Side-chain choices for a minibinder against a CheX-like domain

The chemical problem at this site was how to cover exposed methionine, phenylalanine and leucine side chains while accommodating the acidic and polar groups around them. Burying such a surface can pay well, but polar groups stripped of water generally need new partners. The target was a bacterial chemotaxis phosphatase CheX-like domain-containing protein, and the binder was a helical miniprotein of 90 residues. All the structures and binding outcomes here came from computational prediction, and none was measured.

Target sequence: MIEHKPLFEAMKQAVSQTLENMAFVETMEHYDQSYELPAEDLVWTSMLIMDPVQGELHLAMSKALLVKLTAAIFALDVDEVTEDQLHDSLDELLNTIGGLFMSNLLTDNQTYRLGLPEFGKGELPAREPNSVIWKLMTTDEDPLQVIATGAPLVALKD

Starting binder: MSELEELREARRELVKENFEILHAMHQNRDPELRELVSELFESSKEFAKYIREIKEDPDASEELIAAARESARDAVRILERIERRIRERQ

Each mutant was built on the best design so far, called the baseline, and compared with it.

With Arg8→Trp + Phe19→Asp, the complex was predicted to form far less readily. Both positions lay on the binder's first helix. Arg8 had formed a salt bridge with target Glu80 and a hydrogen bond to the backbone of target Ala75, while Phe19 rested against target Met22 and Glu92. The mutant could not be placed reliably. Losing the bridge and putting a carboxylate beside Glu92 were both plausible causes, and the starting design stayed as the baseline.

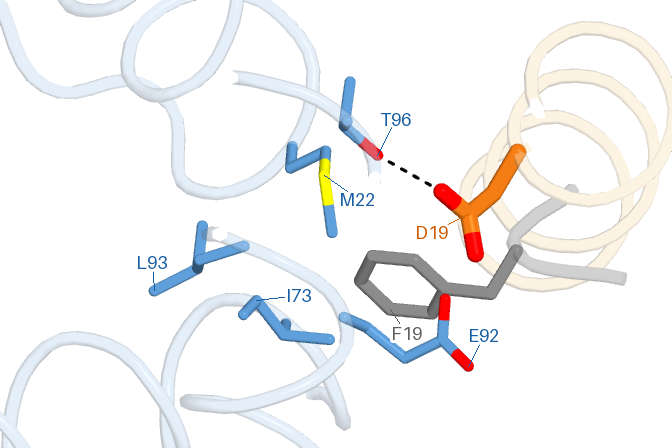
Phe19→Asp near target Met22, Ile73, Glu92, Leu93 and Thr96, with the old side chain gray, the new one orange and target residues blue. These views use one predicted model apiece and draw its polar contacts as dashes; the description keeps to bonds found in a majority of the models.

Lys55→Glu, on the second helix, seemed to diminish predicted affinity. The lysine had paired with Asp77 in a target loop, and with glutamate there the binding geometry became uncertain. I took the likely cause to be an attraction turned into repulsion between two acids. The substitution was dropped.

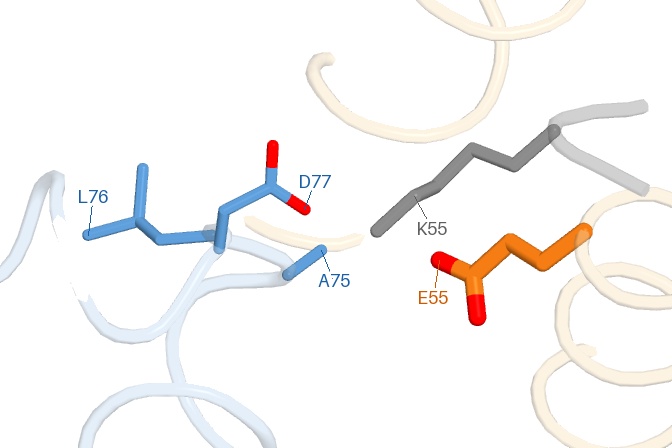
Lys55→Glu beside target Ala75, Leu76 and Asp77.

His26→Ile came out of the modelling as probably a better binder. On the first helix, the histidine had touched target Asn95 and Leu114, with hydrogen bonds to the Asn95 backbone and, through its own backbone, to target Tyr112. Isoleucine instead lay against target Gly99, Leu100 and Tyr112. Binder Phe19 also reached target Leu93, and binder Arg29 gained a salt bridge to target Asp108 while losing a backbone hydrogen bond to target Gln110. A compact nonpolar group apparently suited the surface around Leu100, and this became the baseline.

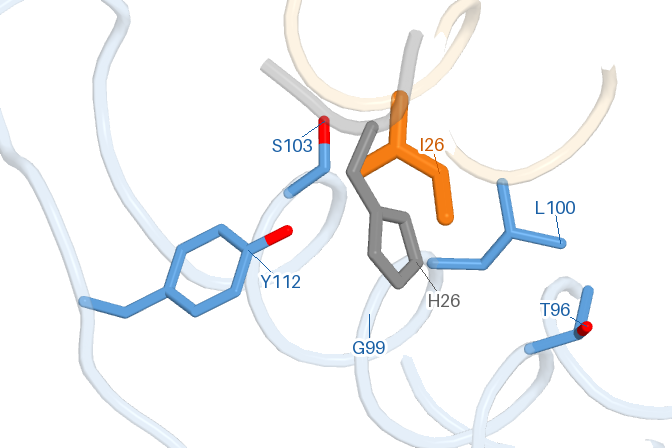
His26→Ile near target Gly99, Leu100 and Tyr112, with the old binder superimposed on the new pose.

If the binder carried Met25→Gln + Ser44→Ile, its complex was expected to form far less readily. Met25 on the first helix had only grazed target Gln17, as Ser44 on the second had grazed target Phe24. Such light contacts did not explain why the mutant lacked a dependable pose. Crowding at position 44 or disturbed packing within the binder was conceivable, and neither substitution was kept.

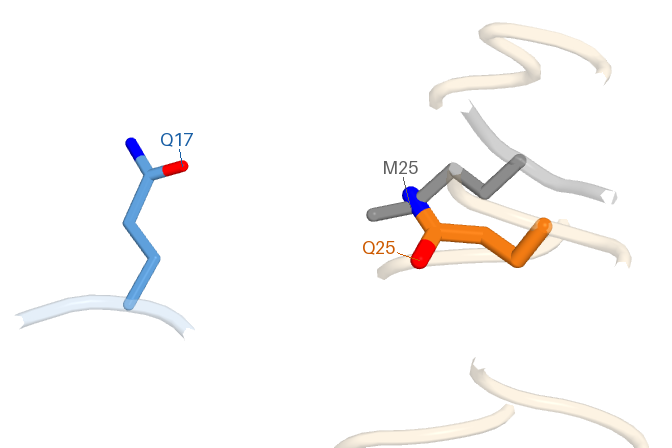
Met25→Gln beside target Gln17.

Val15→Trp appeared to cut predicted affinity sharply. From the first helix, valine had fitted against target Ile73 and Phe74, and no trustworthy complex emerged with tryptophan. The indole was hydrophobic enough but probably too large for the space, so valine stayed.

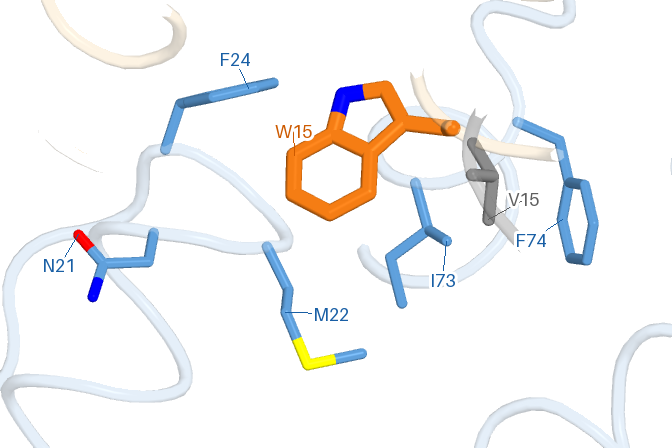
Val15→Trp among target Met22, Phe24, Ile73 and Phe74.

Arg11→Met + Arg52→Met was scored computationally as a likely better binder. Arg11 on the first helix had leaned on target Phe74 and hydrogen-bonded to the backbone of target Ile73, while Arg52 on the second had bonded to the backbone of target Ala71. Met11 kept the Phe74 contact and Met52 settled against target Ala75. Binder Ile26 lost touch with target Tyr112, and binder Ala48 drew back from target Phe24. Methionine may have covered this nonpolar stretch without the cost of partly burying a charge, although the credit could not be divided. Both went into the baseline.

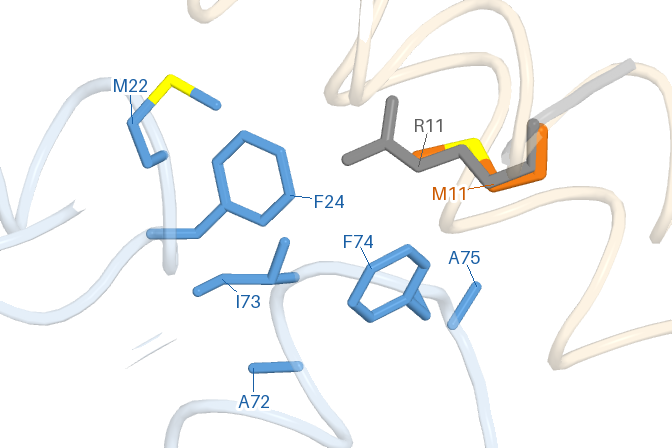
Arg11→Met near target Ala72, Ile73, Phe74 and Ala75.

Given Ser44→His, the binder was predicted to form its complex less readily. Where serine had scarcely reached target Phe24, histidine pressed against it and hydrogen-bonded to the backbone of target Ile73. Binder Ile26 also regained target Tyr112, and binder Arg29 bonded to the backbone of target Thr107 and Gln110. These added contacts did not account for the decline, and serine was retained.

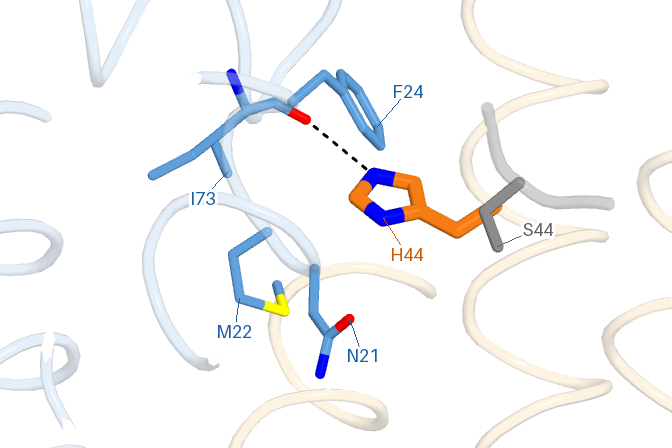
Ser44→His near target Asn21, Met22, Phe24 and Ile73.

Ala48→Asp + Lys55→Phe seemed to lower modelled affinity greatly. On the second helix, Ala48 had sat just within reach of target Phe24 and Ala75, and Lys55 had bridged to target Asp77 and Glu80. The mutant had no convincing docked arrangement. It put a charge beside nonpolar groups and an aromatic ring beside acids, and either mismatch could have been responsible. The baseline stood.

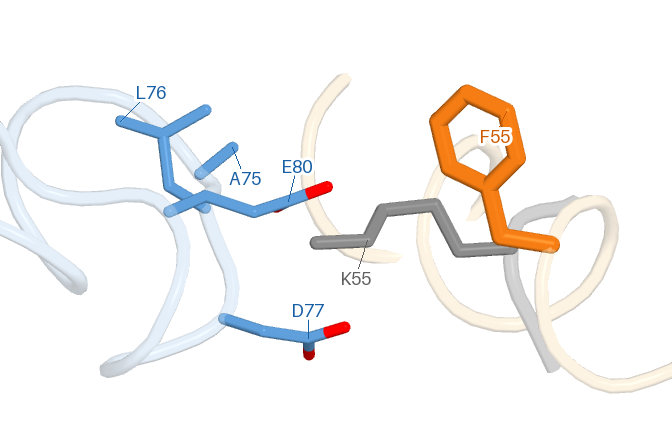
Lys55→Phe near target Leu76, Asp77 and Glu80, with the mutant superimposed on the earlier design's pose.

For His23→Gly + Lys55→Ala, the computed verdict was a probable improvement in binding. His23 on the first helix had touched and hydrogen-bonded to target Asn95 and Thr96, and Lys55 had held its salt bridges to target Asp77 and Glu80. Neither small replacement made a lasting contact, but binder Leu22 now reached target Leu100 and binder Ile26 reached target Ser103. Removing bulk may have let the first helix seat more closely. The pair became the new baseline, with their separate contributions unknown.

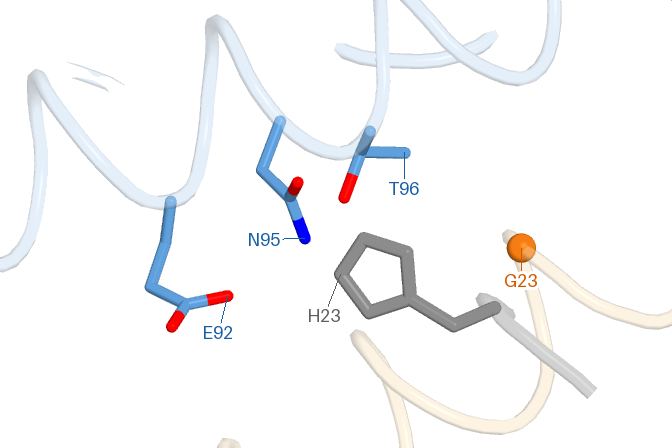
His23→Gly facing target Glu92, Asn95 and Thr96.

With Ser44→His + Lys45→Arg, the complex was expected to form less readily. Histidine again went beyond serine's faint contact, touching target Phe24 and Ile73 and bonding to the Ile73 backbone. Arg45 kept the lysine's contact with Phe24 and added a hydrogen bond to the backbone of target Glu20. The binder shifted, gaining hydrogen bonds around its positions 26 and 29, while its Asn18, Phe19 and Leu22 lost contact with target Met22, Leu93 and Thr96, respectively. That looked like a poor trade of central packing for peripheral bonds, and the mutant was set aside.

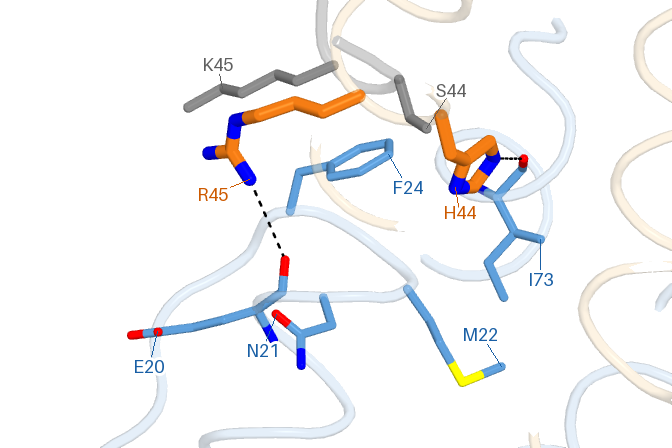
Ser44→His + Lys45→Arg near target Glu20, Phe24 and Ile73.

Arg8→Gln + Ala55→Lys appeared to weaken predicted affinity. Arg8 had lain along target Leu76 and paired with target Glu80, whereas the shorter, neutral glutamine only brushed Leu76. Lys55 restored the bridges to target Asp77 and Glu80 that alanine lacked. Losing the arginine's reach and charge was a reasonable explanation, but the lysine could also have contributed. Neither was adopted.

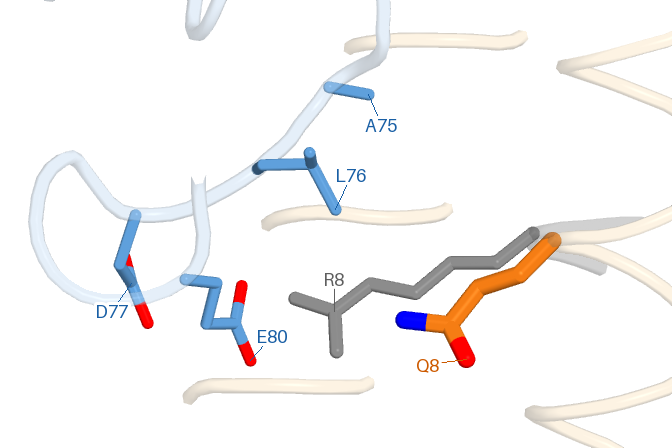
Arg8→Gln near target Ala75, Leu76, Asp77 and Glu80.

Ala55→Lys + Glu56→Ala was modelled as probably a worse binder. Unlike alanine, Lys55 lay against target Asp77 and formed salt bridges with it and Glu80. Its neighbor at binder position 56 stayed clear of the target in either form. The contacts offered no reason for the loss, though exposed salt bridges often gain little over hydration. The baseline was unchanged.

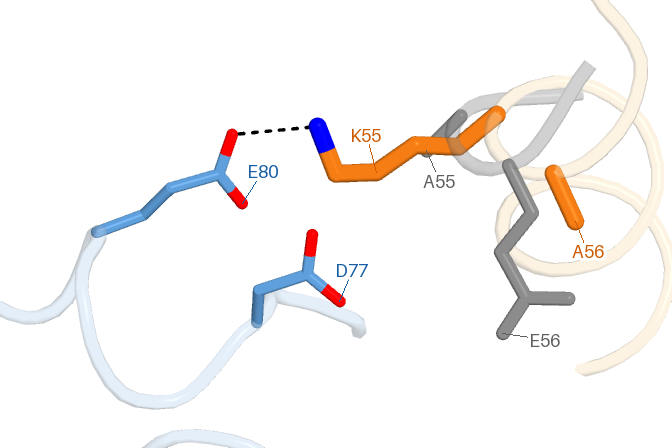
Ala55→Lys + Glu56→Ala near target Asp77 and Glu80.

When Ser44→His was made alone on this baseline, the complex was predicted to form less readily. Histidine turned serine's marginal contact with target Phe24 into a firm one. Binder Ala48 also met Phe24 and binder Arg29 bonded to the backbone of target Ser103, but binder Leu22 came away from target Leu100. Since every mutant with His44 had fallen short, I suspected that this position tolerated extra bulk poorly. Serine stayed.

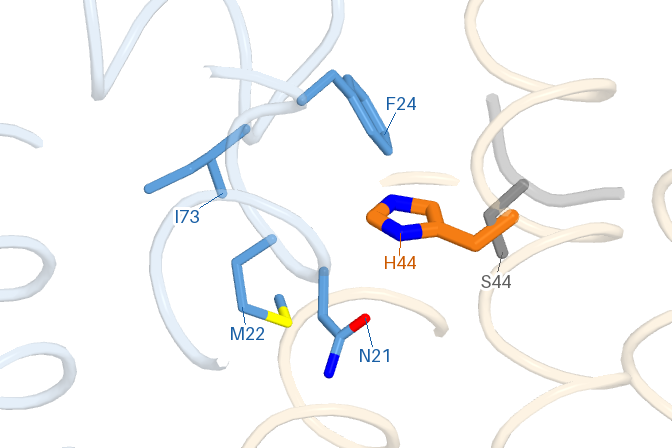
Ser44→His beside target Phe24, with Asn21, Met22 and Ile73 also drawn.

Phe19→Leu + Ile26→Phe seemed to reduce computed affinity severely. Binder Phe19 had spanned target Met22, Ile73, Glu92 and Leu93, and binder Ile26 had fitted against target Leu100 and Ser103. The mutant's position on the target could not be established with confidence. Both positions remained hydrophobic, which pointed to shape: leucine may have underfilled one site, or phenylalanine overfilled the other. Both substitutions were discarded.

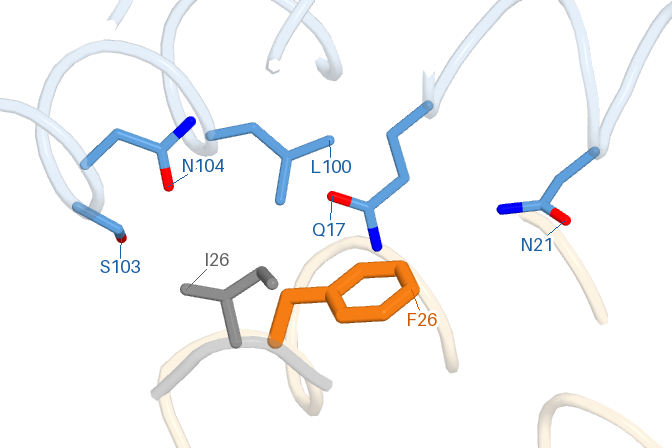
Ile26→Phe near target Leu100, Ser103 and Asn104, with the mutant superimposed on the earlier design's pose.

Glu42→Gly + Ala55→Lys was predicted to be a much worse binder. Position 42 on the second helix had no persistent target contact before or after. Lys55 again reached and paired with target Asp77, but the contacts of binder Leu22 with target Leu100 and binder Ile26 with target Ser103 disappeared. Glycine may have loosened the helix, although the lysine's part could not be separated out. The baseline held.

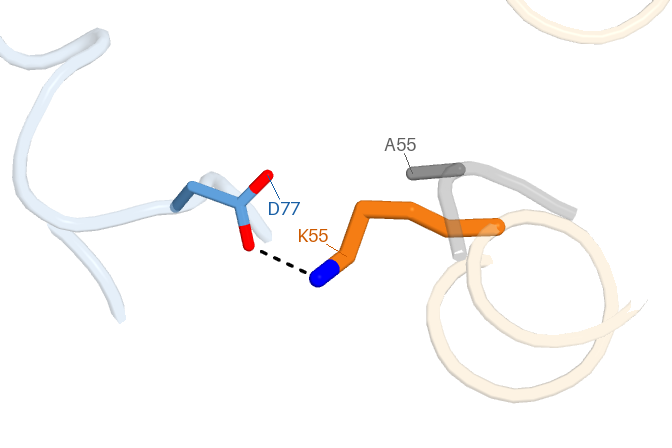
Ala55→Lys beside target Asp77.

The best design overall therefore carried Arg11→Met + His23→Gly + His26→Ile + Arg52→Met + Lys55→Ala. It was predicted to bind far better than the start, with a confidently modelled interface.

Final binder: MSELEELREAMRELVKENFEILGAMIQNRDPELRELVSELFESSKEFAKYIMEIAEDPDASEELIAAARESARDAVRILERIERRIRERQ

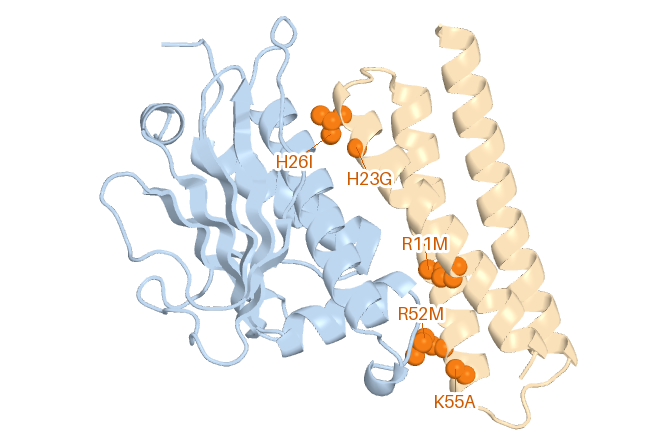
The final complex, with the target pale blue, the binder pale orange and side chains that differ from the start as orange spheres.

Taken together, the predictions favored well-fitted nonpolar packing along the binder's first helix. That meant a small valine at 15 against target Ile73 and Phe74, phenylalanine at 19 over target Met22 and Leu93, leucine at 22 against target Thr96 and Leu100, and a compact isoleucine at 26 beside Leu100. Methionines at binder 11 and 52, tested only together, suited target Phe74, Ala75 and Leu76. Binder Phe41 also covered target Asn21 and Met22, though it was never varied. At the edges, binder Arg8 and Arg29 paired with target Glu80 and Asp108.

The predictions also favored small residues at binder 23 and 55 as a pair, and serine at 44. They argued against tryptophan at 15, histidine at 44 and an acid at 55, and less directly against acids at 19 or 48 and glycine at 42. No mutant that restored Lys55 beat the baseline, although each carried another substitution too. Extra hydrogen bonds and salt bridges were a poor guide on this target, and the predictions favored keeping the first helix snug against its hydrophobic surface.